# Designing a minibinder against ribosomal RNA small subunit methyltransferase E

The target is ribosomal RNA small subunit methyltransferase E from Alphaproteobacteria.

Target sequence: MACLKKIRIFTEQDIYQNVNVNLVDRNINYLKNVMRCKIGDYIRLFNGRDGEWLCQIMELESKAYVIPREIYLSQNSQKNNDIWIVFSLIKSSRSKFLIEKATELGVSKIIAVKAARSNLKSINLPKAKLTAIESAEQCGRITIPQLKYYQSFGALFQKWPRGRPFIWGDKNLNDTDAKIFLDVGGLIIGPEGGFVEEEVKLFLSFSNSNPFSLGQLTLRSETAAVVMLSIWKSINKL

Starting binder: SKKEKKEKIRKESKEIGMEKPFEEALEIISKEALELGDFEKLVVRMGESIQRMLKKGELPDPEKLELLVRLIFHYLR

A model of the two together, with the target as the first chain:
Amino acid sequence: MACLKKIRIFTEQDIYQNVNVNLVDRNINYLKNVMRCKIGDYIRLFNGRDGEWLCQIMELESKAYVIPREIYLSQNSQKNNDIWIVFSLIKSSRSKFLIEKATELGVSKIIAVKAARSNLKSINLPKAKLTAIESAEQCGRITIPQLKYYQSFGALFQKWPRGRPFIWGDKNLNDTDAKIFLDVGGLIIGPEGGFVEEEVKLFLSFSNSNPFSLGQLTLRSETAAVVMLSIWKSINKL
Amino acid sequence: SKKEKKEKIRKESKEIGMEKPFEEALEIISKEALELGDFEKLVVRMGESIQRMLKKGELPDPEKLELLVRLIFHYLR
């Protein structure tokens, strides 16, 4: 019988045909109390590596499990963009929007950084990861982007792959060519107050550093992220 | 539903005072998304439009650009 509800749930567990998958409390509450599912109903389960599976609810009480019956989407049915978005800390409601949209746009990694001119001191990574999971469940991607946090751009670039090109926002540029987005692996959104001299010197110390400007406009960080990702997608024809 | 999504976007644009430009943008975005059947192509076209506006120095003000971004991602996906 075809499932009329398109309920999609992420699990960290391996998914094998006819092998029980236990649900965690958040999913039980969602299925039982919000979606009002019953035993025998179907949901879609994915974990980023085994594809997306049609799974039948076998128990839905204080504990719950489903049984994967058949594959719905193979893991290779979706191309993952090899693009990272880096943003300077912003208020949690704004970072929620940024994470949601970056996830929908298929980024592979989302990195929060405490920039020198950031007004905020930290980000709740568990909450940010849950935002990405929920966005992936809603938008149909079968992968979750990685979430990372660094206390400075210095710390980030100690870990940055040596050959990975990146774009960073430079408010002092007036003439920029979107061709620099071709084959770029990272998009760096600075704080609204801009980067300090030490950060600019750090970026310029890399040969594959690409400054870019959105002209005279000062965009909110979450808007700039979406705009830059849309340009990246248009240049890379994805 | 598509109709329900359009009504939510219309209400939100009214709350920020952008009903007419919003209605025009919504109709274009919705028609392209439906005819192409591919959200990815709509995102690519947005990127192309932004590139053209950057070259001309004619980017819309931040509020209008933020509304367009919300239209593409919250209500049409």

Every structure and binding effect here is a computational call on a modelled interface, not a measurement.

## Trial 1: Leu36 to Phe, Glu66 to Asp, Phe73 to Glu

Against the starting design, this variant is predicted to bind more strongly. In binder helix 4, Glu73 gives up the ring's contacts with target Leu105 and Val226, but reaches Phe97 and forms a salt bridge with Lys101. The shorter Asp66 hydrogen-bonds to target Thr223, while loop residue 36 has no steady contact either way. The new polar pairs may help, though neither is isolated here. This becomes the baseline.

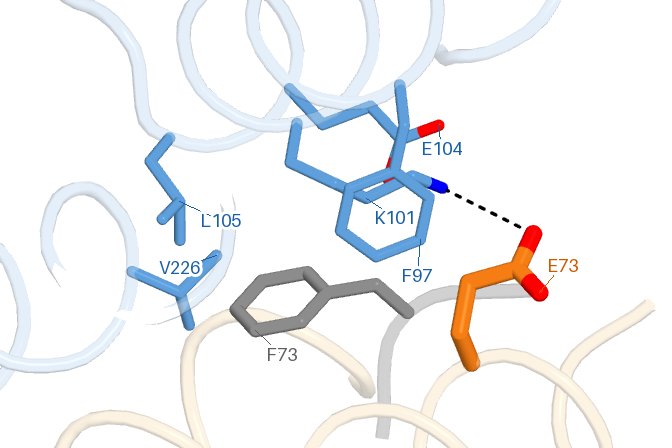
Phe73 to Glu (old side chain gray, new orange) beside target Phe97, Lys101 and Val226 (blue). Dashes in these pictures mark polar contacts in a single prediction; the text follows the consensus of the predictions, so the two can differ.

## Trial 2: Phe36 to Ile, Gly47 to His, Glu48 to Leu

These changes sharply decrease predicted affinity, and the baseline stays. No reliable complex emerges. Binder Gly47, in helix 3, lies just against target Ser230, Ile231 and Ser234, and Glu48 grazes Ser234. A histidine may simply not fit there, but either companion change could contribute.

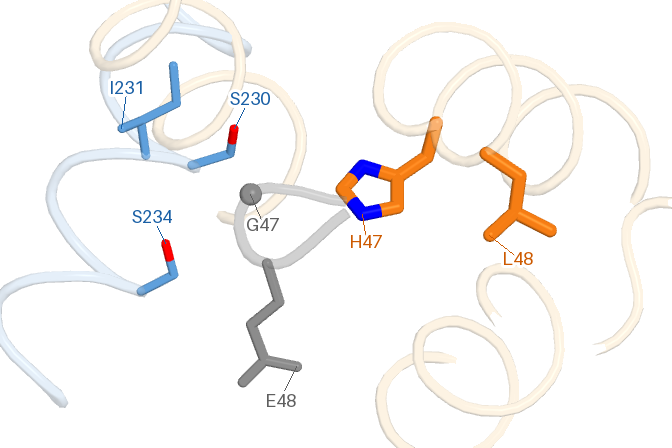
Gly47 to His and Glu48 to Leu, overlaid on the earlier pose, near target Ser230, Ile231 and Ser234.

## Trial 3: Gln51 to Ile

This variant is probably tighter than the baseline, by prediction, and replaces it. Gln51, in binder helix 3, hydrogen-bonds to target Ser234 and touches Ile235. Isoleucine loses that bond but nestles against target Ala178, Ile231 and Ile235. Covering this hydrophobic patch appears to be worth more than the hydrogen bond.

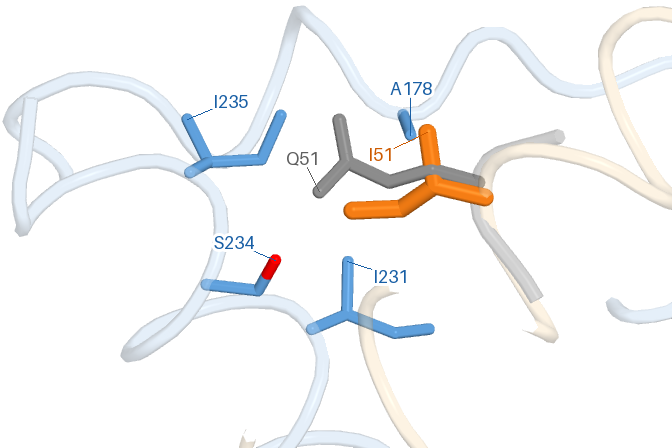
Gln51 to Ile among target Ala178, Ile231, Ser234 and Ile235.

## Trial 4: Val43 to Ala

This change seems not to matter for predicted binding, so valine stays. In binder helix 3, Val43 touches target Leu105, Val226 and Ser230, whereas alanine makes only a backbone hydrogen bond to Ser230. Binder Phe39 picks up target Val226, perhaps making up the difference.

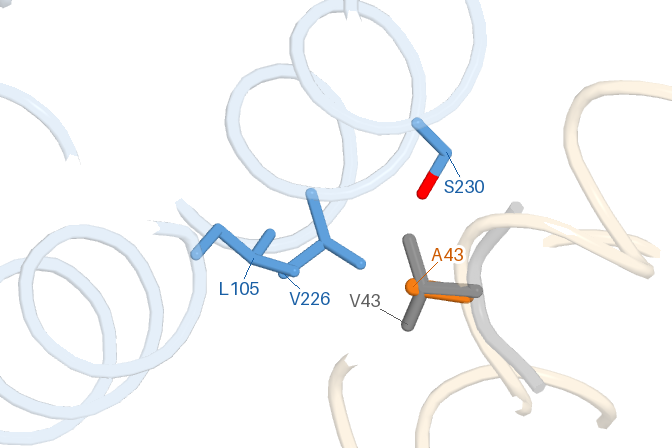
Val43 to Ala beside target Leu105, Val226 and Ser230.

## Trial 5: Ile51 to Gln, Pro62 to Gly, Glu73 to Phe

Predicted affinity comes out behind the baseline, which holds. Gln51 regains its bond to target Ser234 but loses Ile231. In binder helix 4, Gly62 only brushes target Leu217, where proline rests, and Phe73 swaps the salt bridge with target Lys101 for nonpolar contacts. Undoing trial 3 plausibly accounts for part of the loss.

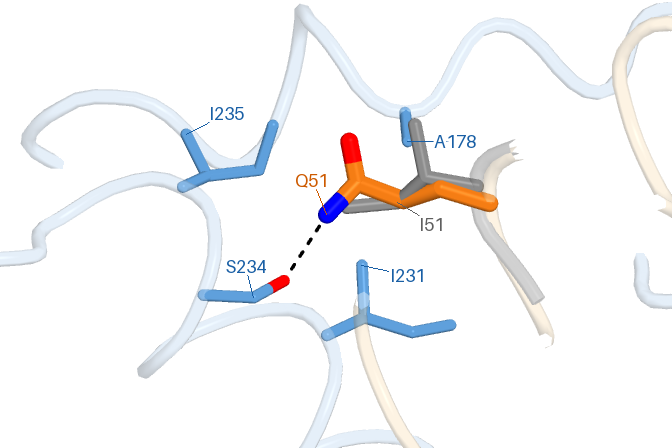
Ile51 to Gln among target Ala178, Ile231, Ser234 and Ile235.

## Trial 6: Pro62 to Asp

Against the baseline, this variant is predicted to be far weaker, and it is dropped. Binder residue 62 shifts from target Leu217 to Thr218 and Leu219, and binder Met46 and Arg70 lose target Val227 and Phe97, respectively. A carboxylate against this leucine-rich loop probably sheds water without finding a charged partner.

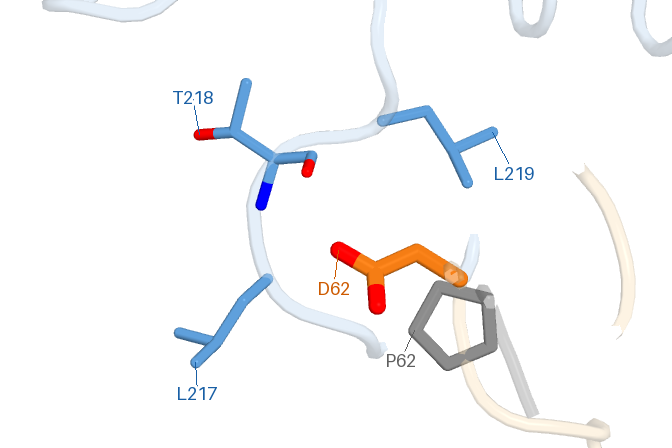
Pro62 to Asp beside target Leu217, Thr218 and Leu219.

## Trial 7: Glu73 to Phe

On its own, this change decreases predicted affinity, so glutamate stays. The ring lies against target Lys101 and Val226 but cannot form the salt bridge. Binder Phe39 also loses target Lys101 and Leu105, and Val43 loses Val226. In this background the charge pair seems preferable, possibly because the ring also unsettles its neighbours.

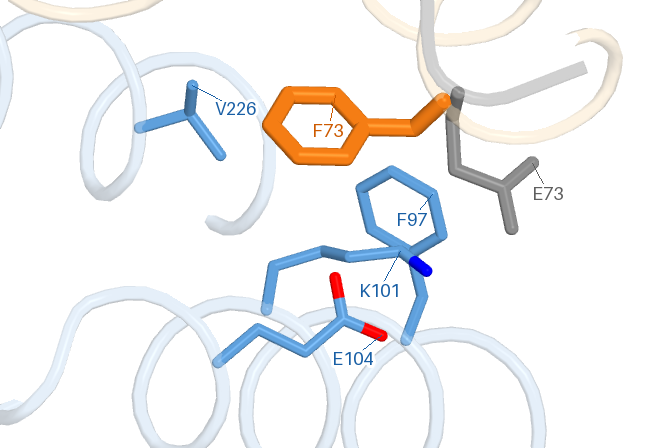
Glu73 to Phe near target Phe97, Lys101 and Val226.

## Trial 8: Lys6 to Leu, Glu40 to Arg, Gly47 to Ala

This variant is probably far looser than the baseline, the model finding no dependable placement for it, and it is discarded. Binder Lys6, in helix 1, has no steady target contact. Glu40, in helix 3, forms a salt bridge with target Lys233, which arginine would repel, and Ala47 adds bulk close to the target helix. Either could be responsible.

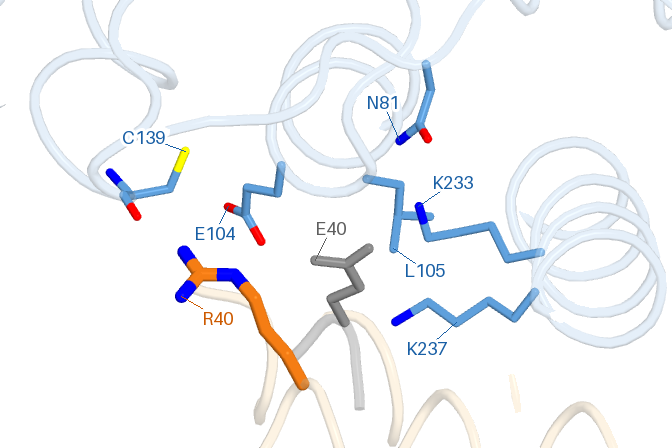
Glu40 to Arg, overlaid on the earlier pose, near target Leu105, Lys233 and Lys237.

## Trial 9: Glu40 to Leu

This change seems to hurt predicted binding badly, and the baseline stands. Again there is no reliable complex. Leucine might preserve the binder's contact with target Leu105, but it offers the amino group of Lys233 nothing, suggesting that this position needs a polar partner for the lysine.

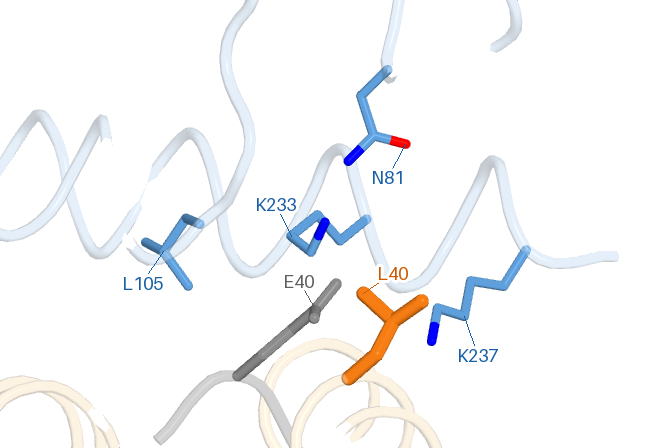
Glu40 to Leu, overlaid on the earlier pose, near target Leu105 and Lys233.

## Trial 10: Val43 to Ala, Pro62 to Gly, Glu73 to Phe

Predicted affinity comes out ahead, making this the new baseline. Ala43 now touches target Lys233, Gly62 skims the Leu217 loop, and Phe73 meets Lys101 and Val226. Binder Phe36 and Phe39 reach target Gly106 and Cys139, respectively, while Glu40 slips away from Lys233.

Alone, Ala43 is neutral and Phe73 unfavourable, so context matters. A smaller residue 43 may leave room for the ring, since both Val43 and Phe73 reach toward target Val226, but Gly62 could also contribute.

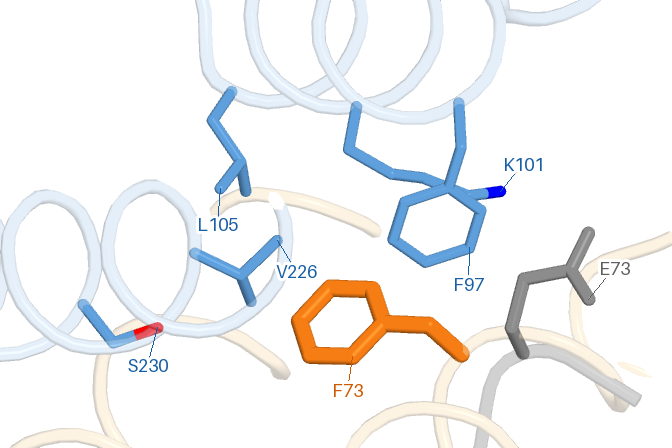
Glu73 to Phe among target Phe97, Lys101, Leu105 and Val226.

## Trial 11: Glu40 to Ser, Leu42 to Val

Against the baseline, this pair is predicted to bind more strongly and is carried forward. Glu40 by now only grazes target Lys233, whereas serine hydrogen-bonds to it, so a short, neutral polar group appears to serve. Binder loop residues Leu34 and Phe36 gain target Cys139 and Gly140, respectively. Residue 42, in helix 3, has no steady contact either way, though an indirect effect is possible.

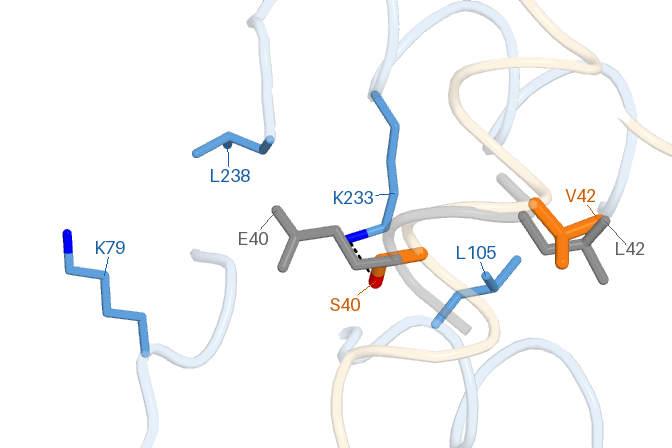
Glu40 to Ser and Leu42 to Val, with target Lys79, Leu105, Lys233 and Leu238.

## Trial 12: Leu34 to Lys, Met46 to Leu

These changes decrease predicted affinity and are not kept. Lys34 loses the leucine's contact with target Cys139, while Leu46, in helix 3, touches Ser230 as methionine does. Binder His74 also loses its hydrogen bond to target Lys101. Removing a hydrophobic loop contact is a plausible cause, but the changes are not separated.

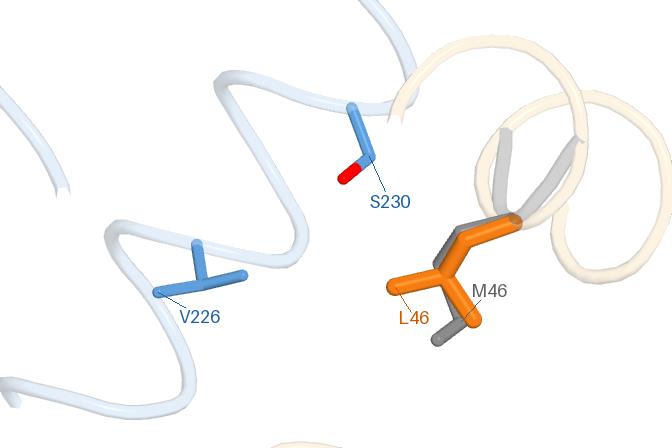
Met46 to Leu beside target Val226 and Ser230.

## Trial 13: Arg10 to Lys, Glu12 to Val, Arg70 to Glu

The model makes this variant probably looser than the baseline, which remains. Binder residues 10 and 12, in helix 1, have no steady target contact. Arg70, in helix 4, rests on target Phe97 and pairs with Glu222, despite nearby Arg220. Glutamate loses that salt bridge and hardly reaches Phe97, which may explain the decline.

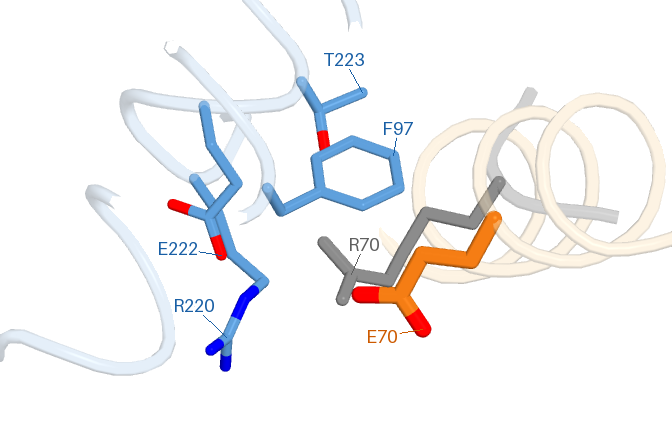
Arg70 to Glu near target Phe97, Arg220 and Glu222.

## Trial 14: Asp38 to Asn, Arg70 to Glu

This pair seems to hurt predicted binding greatly and is set aside. Binder residue 38, in helix 3, has no steady target contact. Glu70 now touches target Phe97 and forms a salt bridge with Arg220, apparently no substitute for arginine's pairing with Glu222. As in trial 13, binder Leu34 loses target Cys139 and His74 loses its bond to Lys101. The contacts do not explain why this drop is larger.

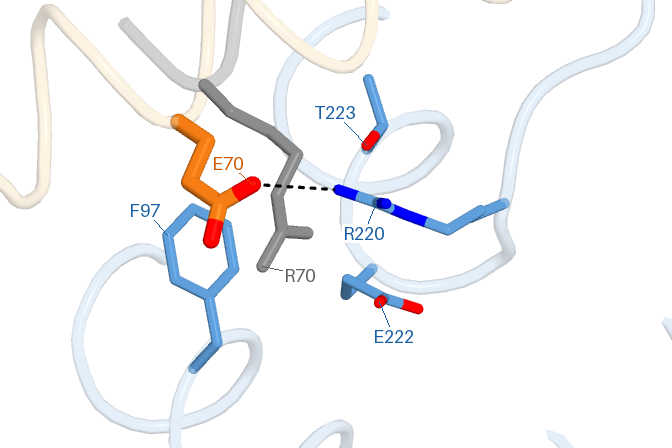
Arg70 to Glu among target Phe97, Arg220, Glu222 and Thr223.

## Trial 15: Phe36 to Leu, Arg70 to Thr, Phe73 to Met

Predicted affinity comes out far behind, with no trustworthy complex, and the baseline is retained. Binder Phe36 has settled against target Gln78, Gly106, Gly140 and Arg141, with a backbone hydrogen bond to Cys139. Leucine may fill that site poorly, but Arg70's salt bridge and the Phe73 ring go too, so the blame cannot be assigned.

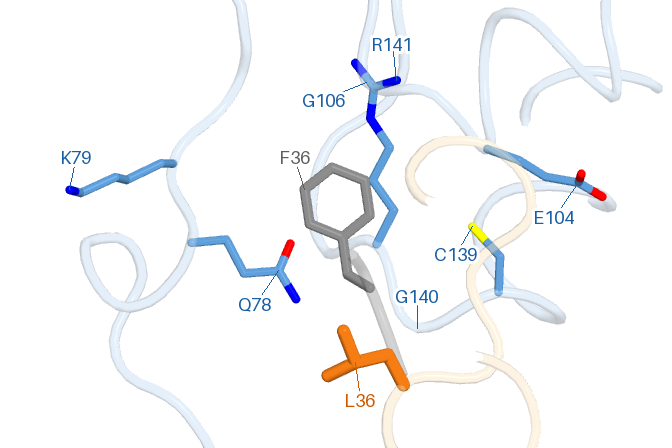
Phe36 to Leu, overlaid on the earlier pose, near target Gln78, Gly106, Cys139, Gly140 and Arg141.

## The final design

The best design comes from trial 11 and is predicted to bind far better than the start, with a confidently modelled interface. It carries Phe36, Ser40, Val42, Ala43, Ile51, Gly62 and Asp66, with residue 73 back to phenylalanine.

Final binder: SKKEKKEKIRKESKEIGMEKPFEEALEIISKEALEFGDFSKVAVRMGESIIRMLKKGELPDGEKLDLLVRLIFHYLR

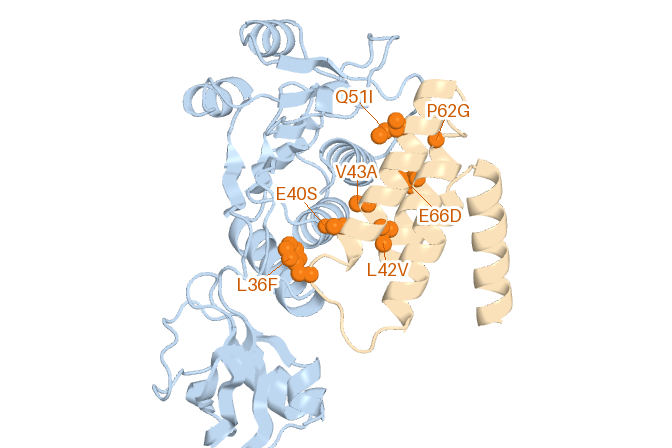
The final complex, target pale blue and binder pale orange, with side chains that differ from the start as orange spheres.

## What this target wants

The predictions favour a hydrophobic core from binder helices 3 and 4. Ile51, the clearest single gain, covers target Ala178, Ile231 and Ile235. Binder Ile50, Leu54, Leu59, Leu65 and Val69, never varied, cover target Leu214, Leu217, Leu219, Val226 and Val227. Leu34 and aromatic Phe36 extend the interface to the target's Cys139 region.

Around that core, the favoured designs have polar partners: Ser40 for target Lys233, Asp66 for Thr223, Arg70 for Glu222 and His74 for Lys101. Binder position 73 depends on context, with glutamate preferred alongside Val43 and Pro62, and phenylalanine succeeding alongside Ala43 and Gly62.

The predictions argue most directly against leucine at binder position 40 and aspartate at 62. Less certainly, since these come only in combinations, they discourage arginine at 40, lysine at 34, anything larger than glycine at 47, and replacing Arg70.